# Shaping a nanobody against a VOC domain-containing protein

The target is a VOC domain-containing protein from Actinomycetota, possibly one domain of a longer chain. The site is a patch of helix surface and neighbouring loops, mixing hydrophobic side chains, exposed backbone and charged residues.

Target sequence: MKLQHVTVPIPHDGGDAARAFYGGLLGLEERDVLPALDPSRFIWFRVGGERELHLMLTDEPPPERPHFCLVTETLEEHAALRARLEGSGVATRDGTQLVGRLRFTCRDPFGNLIELAHLLD

Starting nanobody (VHH): QVQLVESGGGLVQAGGSLRLSCAASRSDFRFYVMGWYRQAPGKQRELVADIFTDGGTKYADSVKGRFTIARDNAKNTAYLQMNSLKPEDTAVYYCNALNFKNGAEQLWGQGTQVTVSS

Backbone model:
């Protein structure tokens, strides 16, 4: 089996901030929600071609510790992304050093925890 | 009071140029992602261009090669140079300022009309 998507909560009024963060700052491509779903309740982004990040507009608060990881294609992209996030006021935190992986964490505007990594090799 | 004031809109013939300005009042302007959005009648507001705090830019496909976004942090001003204007560029143009320091603080200007005649 393969991971096809993850879903994270955002507030009902969070759509503009979510698009600015995920679409603008992180550079993810937004895609249309499938026709059977209410497009006012979801925002979808492509991640790595066939995979997706789903944002669900809901009253549920973001979880504190559960998170997902996005990886960059190059080390240069990883460093540039961190600088862009910090320059825009997003706090970042180094993760525990792991062999073969550079990583830091941040939170989206609503509190969802995100790991950003570059896989060496 | 933090406000965004757009200027530079107007009527122009197709193929012409306009330069929009967005002046921010006293704020930490250098920490804001500055953007221009537009809304044509009967359409949703769409991103035109962003300029990030590090000077990186992002453009809508429809304006790439014709529009240039810039910022002057010393003057607290963002600019949109619009060249080779087409009737399809007719819209109200809004300045946007976005900072993630306290969640997502988003500020909007009142809008300036750009009309491109054929």
């Amino acid at each position: 089996m393969k991971l096809q998507h993850v879903t994270v909560p955002i507030p009902h009024d969070g759509g503009d901030a979510a698009r600015a963060f995920y679409g603008g700052l992180l550079g993810l491509e937004e895609r249309d929600v499938l026709p059977a779903l209410d497009p006012s309740r979801f925002i979808w982004f492509r991640v790595g071609g066939e995979r997706e990040l789903h944002l669900m507009l809901t009253d549920e608060p973001p979880p504190e510790r559960p998170h997902f990881c996005l990886v960059t294609e190059t080390l240069e992209e990883h460093a540039a992304l961190r600088a862009r996030l910090e320059g825009s006021g997003v706090a970042t935190r180094d993760g525990t050093q792991l062999v073969g992986r550079l990583r830091f964490t941040c939170r989206d505007p609503f509190g969802n925890l995100i790991e950003l990594a570059h896989l060496l090799d | 009071q933090v406000q965004l004031v757009e200027s530079g809109g107007g009527l122009v013939q197709a193929g012409g140029s306009l330069r929009l300005s967005c002046a921010a009042s006293r704020s930490d302007f250098r920490f804001y992602v500055m953007g221009w959005y537009r809304q044509a009648p009967g359409k949703q507001r769409e991103l035109v261009a962003d300029i990030f705090t590090d000077g990186g830019t992002k453009y809508a496909d429809s304006v790439k090669g014709r529009f240039t976004i810039a910022r002057d942090n010393a003057k607290n001003t963002a600019y949109l140079q619009m060249n080779s204007l087409k009737p399809e560029d007719t819209a109200v143009y809004y300045c946007n300022a976005l900072n993630f320091k306290n969640g997502a603080e988003q500020l909007w200007g009142q809008g300036t009309q750009v009309t491109v005649s054929s």

Numbering is sequential along each chain, without an antibody scheme. Every structure and outcome here reflects how a prediction model sees the interface, and none was measured in a lab.

At the start, the binder's CDR2 sets F52 against target G24, L25 and R84, while T53 and K58 hydrogen-bond to the target backbone at G87 and G23. In CDR3, F100 nestles among target A20, F21, L25, V90 and P109 and makes a backbone-to-backbone hydrogen bond with S88. Binder L98 and A104 rest against target A20 and P109, respectively.

## Trial 1: N99Q

N99Q, in CDR3, scores level with the starting design and is not kept. Either amide only grazes target S88, so the extra methylene seems to find little to do. A new contact between binder T53 and target S88 brings no evident benefit.

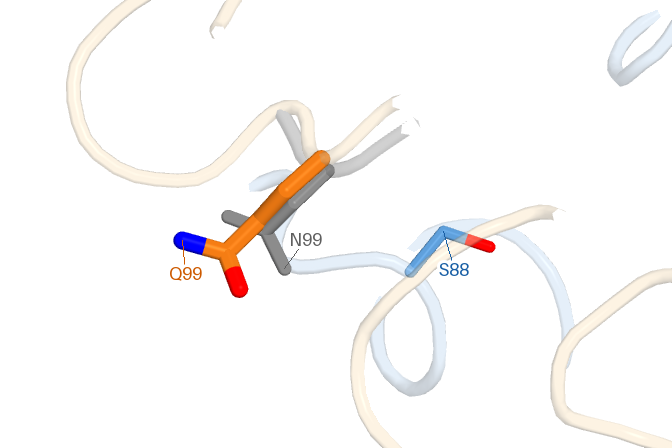
N99Q beside target S88, with the old side chain in gray, the new one in orange and target residues in blue. In every panel, a dashed line is a polar contact in that particular model; the text follows the consensus of the predictions, so the two can differ.

## Trial 2: A104F

A104F, also in CDR3, outperforms the start in silico and becomes the best design so far. Alanine touched target P109, whereas the phenyl ring lies against A17. Covering this small helix residue with a broad nonpolar face probably outweighs the loss of binder T53's hydrogen bond to target G87.

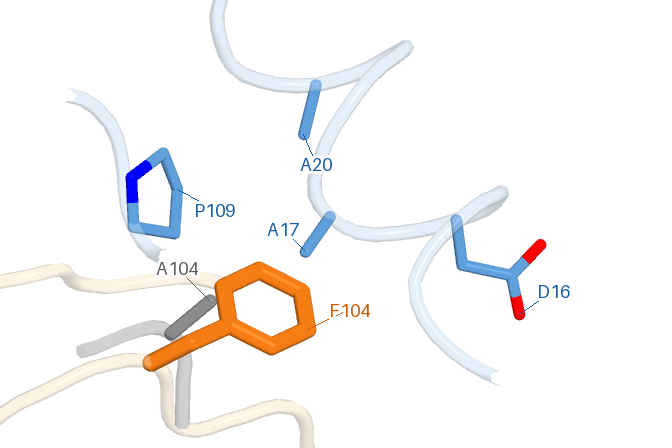
A104F with target D16, A17, A20 and P109.

## Trial 3: K101S

K101S leaves the prediction essentially unchanged, so lysine stays. That CDR3 lysine skims target S88 and G89, while serine sits more snugly against G89. Neither the long side chain nor its charge appears to matter much.

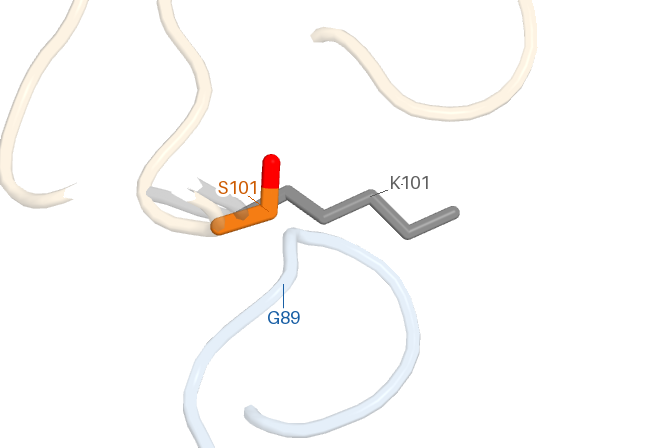
K101S next to target G89.

## Trial 4: F31H

With F31H in CDR1, the nanobody is expected to be a stronger binder, and the replacement joins A104F. Phenylalanine only brushed target G87 and S88, but histidine hydrogen-bonds to the G87 backbone. Glycine leaves its main chain accessible, which plausibly suits a compact ring with polar nitrogens.

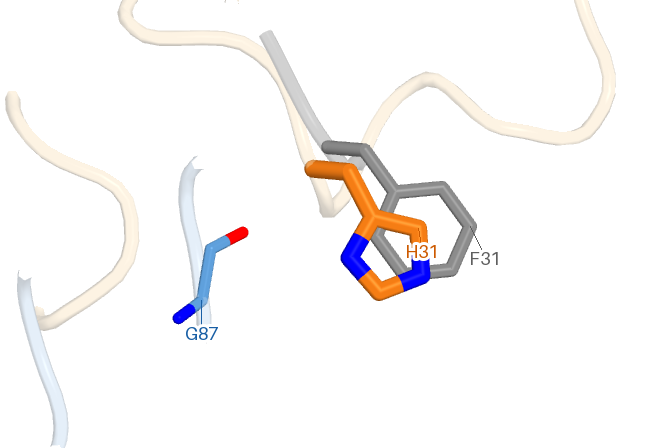
F31H next to target G87.

## Trial 5: F100Y

F100Y scores far below the best design so far and is dropped. Tyrosine keeps the backbone bond to target S88 and the contacts with F21, L25, V90 and P109, but trades A20 for closer contact with S88. That modest shift hardly explains the drop, though a hydroxyl may be costly to bury in such hydrophobic surroundings.

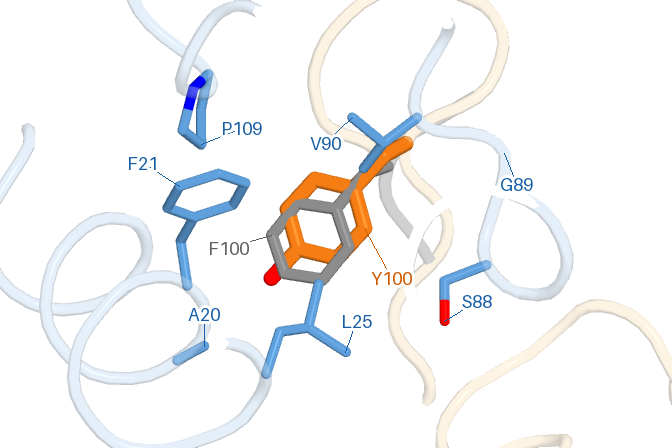
F100Y among target A20, F21, L25, S88, G89, V90 and P109.

## Trial 6: F104Y

F104Y underperforms in silico, and phenylalanine remains. In the best design so far, F104 spans target D16, A17 and A20, while tyrosine holds only A17. The hydroxyl may disturb how the ring sits on the helix, and an added contact between binder F100 and target S88 does not compensate.

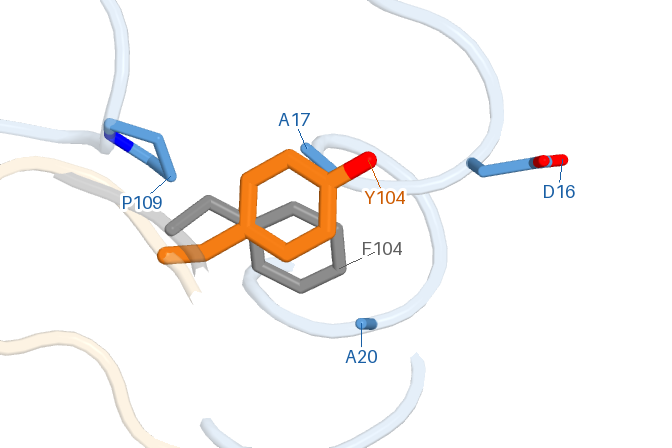
F104Y with target D16, A17, A20 and P109.

## Trial 7: K101P

K101P is expected to be a far weaker binder and is discarded. Lysine was marginal to target S88 and G89, yet with proline the complex cannot be placed reliably. Since serine is tolerated, the likely cause is proline constraining the backbone right beside binder F100.

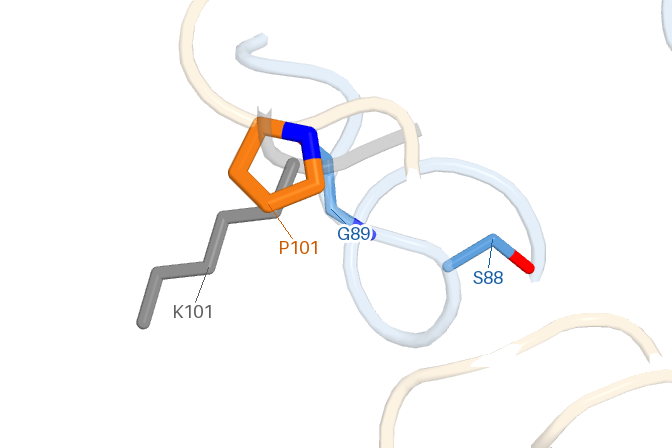
K101P near target S88 and G89.

## Trial 8: H31Y

H31Y scores below the best design so far, so histidine stays. The hydrogen bond to the target G87 backbone disappears, and tyrosine merely skirts G87 and S88, as phenylalanine did. The position seems to need a polar atom in the right place, which the more distant hydroxyl does not supply.

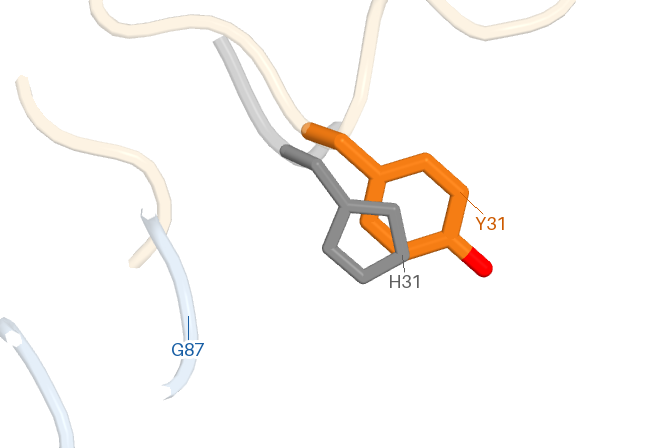
H31Y next to target G87.

## Trial 9: F104D

F104D underperforms by a wide margin in silico and is set aside. The ring covered target D16, A17 and A20, but aspartate yields no dependable binding geometry. It removes nonpolar surface and would bring a negative charge near D16, and either could be responsible.

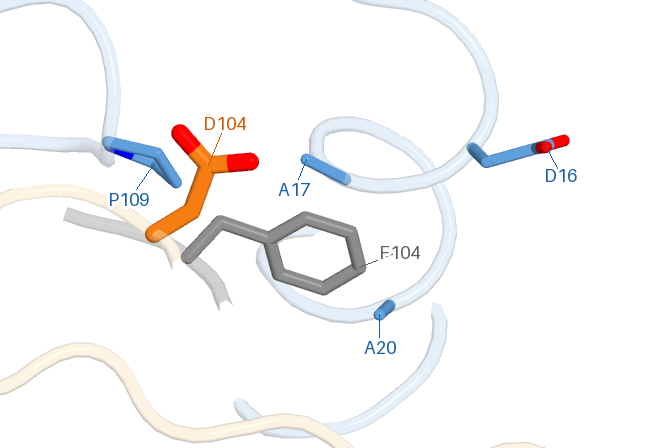
F104D with target D16, A17, A20 and P109.

## Trial 10: G103A

G103A makes no real difference in silico, and glycine is retained. With or without the methyl group, this CDR3 position sits at the fringe of target P109, apparently with room for alanine but no reward for it.

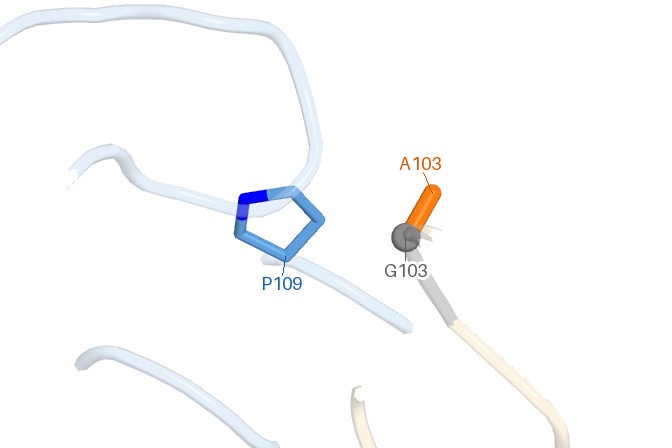
G103A near target P109.

## Trial 11: F52E

The CDR2 replacement F52E scores far below the best design so far and is not kept. Phenylalanine lay across target G24, L25 and R84, whereas the glutamate variant has no trustworthy placement. A carboxylate could in principle pair with R84, but is probably a poor match for the nonpolar surface beside it.

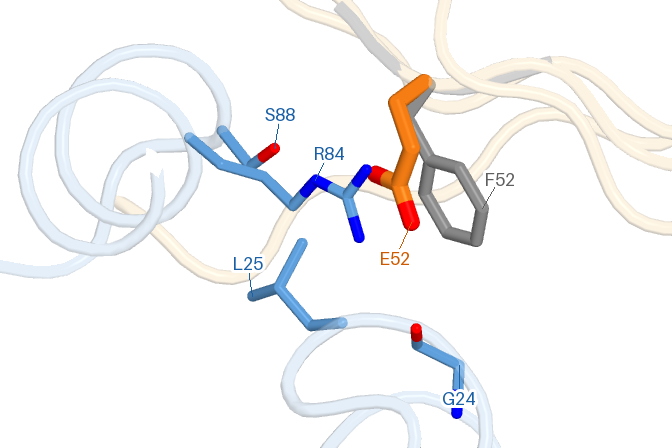
F52E with target G24, L25, R84 and S88, the variant laid onto the earlier design's pose.

## Trial 12: F52Q

F52Q is expected to be a weaker binder, so phenylalanine stays. Glutamine still meets target R84 and gains a hydrogen bond to S88, but leaves G24 and L25. Binder T53 also loses contact with target G87, and binder K58 its bond to the G23 backbone, suggesting that the ring helps seat the whole of CDR2.

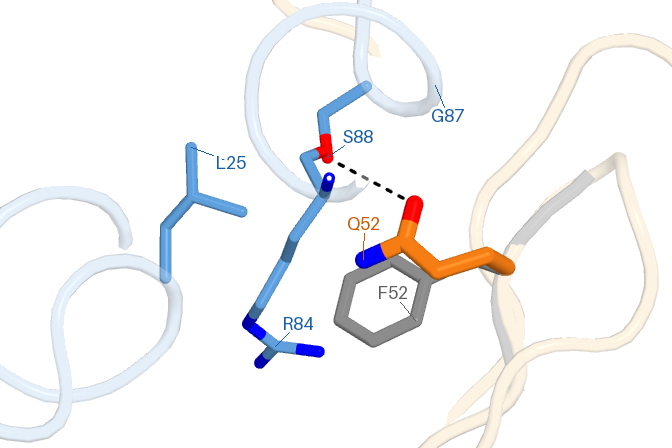
F52Q with target L25, R84, G87 and S88, the old binder laid onto the new pose.

## Trial 13: D54Y

D54Y, in CDR2, underperforms heavily in silico and is dropped. Aspartate rests against target R84 and forms a salt bridge with it, while tyrosine leaves the binding mode uncertain. Losing the charge pair is the simplest explanation, although added bulk may contribute.

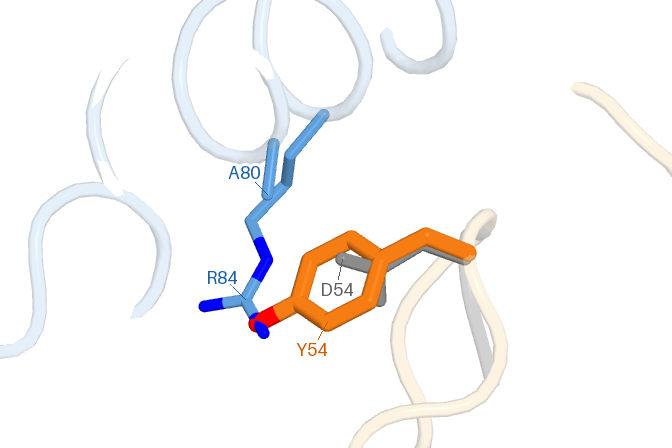
D54Y with target A80 and R84, the variant laid onto the earlier design's pose.

## Trial 14: Q106R

Q106R, in CDR3, scores above the best design so far and is carried forward with F31H and A104F. Glutamine hardly reached target D16, but arginine lies against it and forms a salt bridge. Extra length and positive charge appear to turn a glancing contact into a useful one.

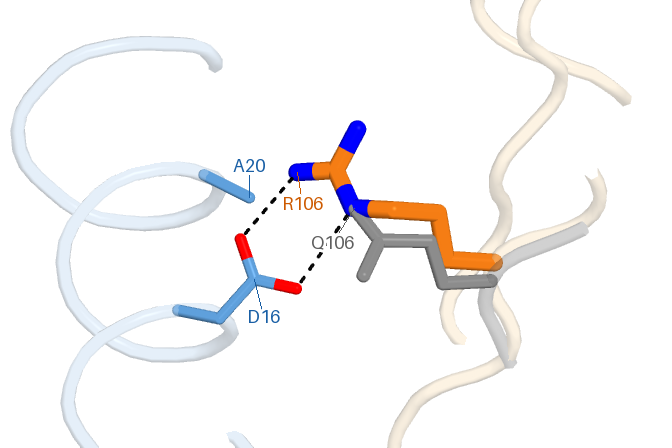
Q106R with target D16 and A20.

## Trial 15: F104I

F104I is expected to be a much weaker binder and is not adopted. Of the ring's partners on the target, D16, A17 and A20, isoleucine retains only A17, and binder R106 loses its salt bridge to D16. Hydrophobicity alone seems insufficient, since a branched side chain lacks the ring's flat breadth.

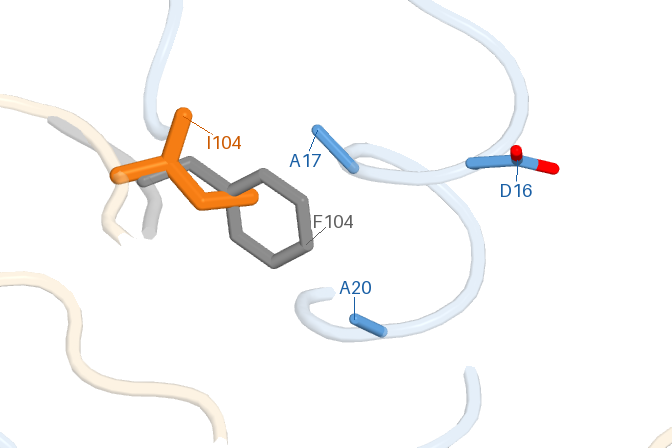
F104I with target D16, A17 and A20.

## Trial 16: T53Q

T53Q underperforms in silico, leaving threonine in CDR2. Threonine fits against both target G87 and S88, while glutamine keeps only G87. A short side chain probably suits this close approach better than a long, flexible one.

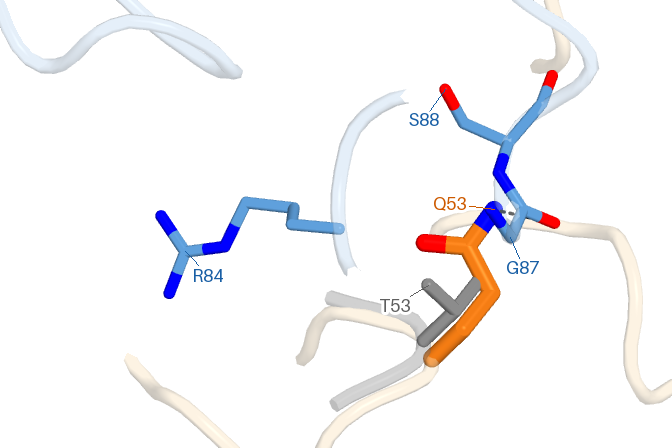
T53Q with target R84, G87 and S88.

## Trial 17: F52I

F52I scores far below the best design so far and is discarded. Isoleucine keeps target R84 but exchanges G24 and L25 for G87, and the interface rearranges. Binder V33 meets target S88, binder D50 forms a salt bridge with R84, and binder T53 swaps its packing against G87 and S88 for a hydrogen bond to the G87 backbone. Binder H31 loses its own bond there. As with glutamine, new polar contacts apparently cannot replace the ring's coverage.

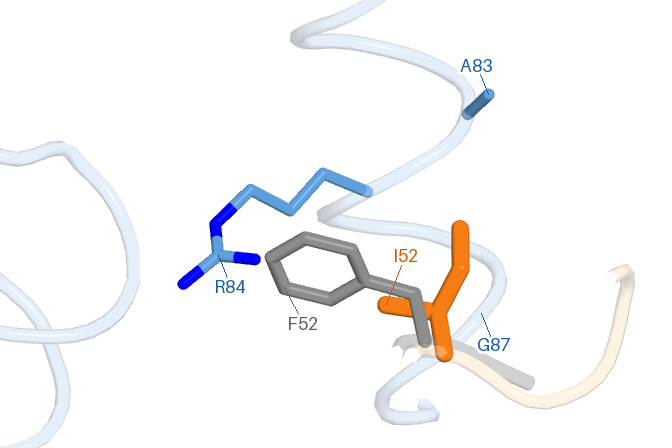
F52I with target A83, R84 and G87, the old binder laid onto the new pose.

## The final design

The best design overall is F31H + A104F + Q106R. It far outperforms the start in silico, and its interface is predicted with confidence.

Final nanobody: QVQLVESGGGLVQAGGSLRLSCAASRSDFRHYVMGWYRQAPGKQRELVADIFTDGGTKYADSVKGRFTIARDNAKNTAYLQMNSLKPEDTAVYYCNALNFKNGFERLWGQGTQVTVSS

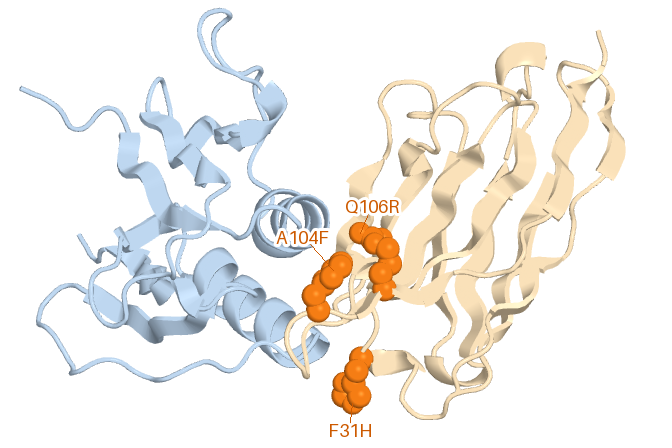
The whole final complex, with the target in pale blue, the binder in pale orange and side chains that differ from the start as orange spheres.

## What this target wants from a binder

The predictions favor phenylalanine at three binder positions: F52 over target G24, L25 and R84; F100 in the hydrophobic patch around F21, L25 and V90, with its backbone bonded to S88; and F104 along D16, A17 and A20.

Around these rings they favor well-placed polar groups. Binder H31 bonds to the target G87 backbone, a compact T53 fits against G87 and S88, and acidic D54 and basic R106 pair with target R84 and D16, respectively. Binder K58 also bonds to the target G23 backbone, though it was never varied.

The predictions disfavor tyrosine at binder positions 31, 54, 100 and 104, isoleucine or an acidic residue at 52 or 104, glutamine at 52 or 53, and proline at 101. The peripheral positions 99, 101 and 103 tolerate N99Q, K101S and G103A, with no predicted gain.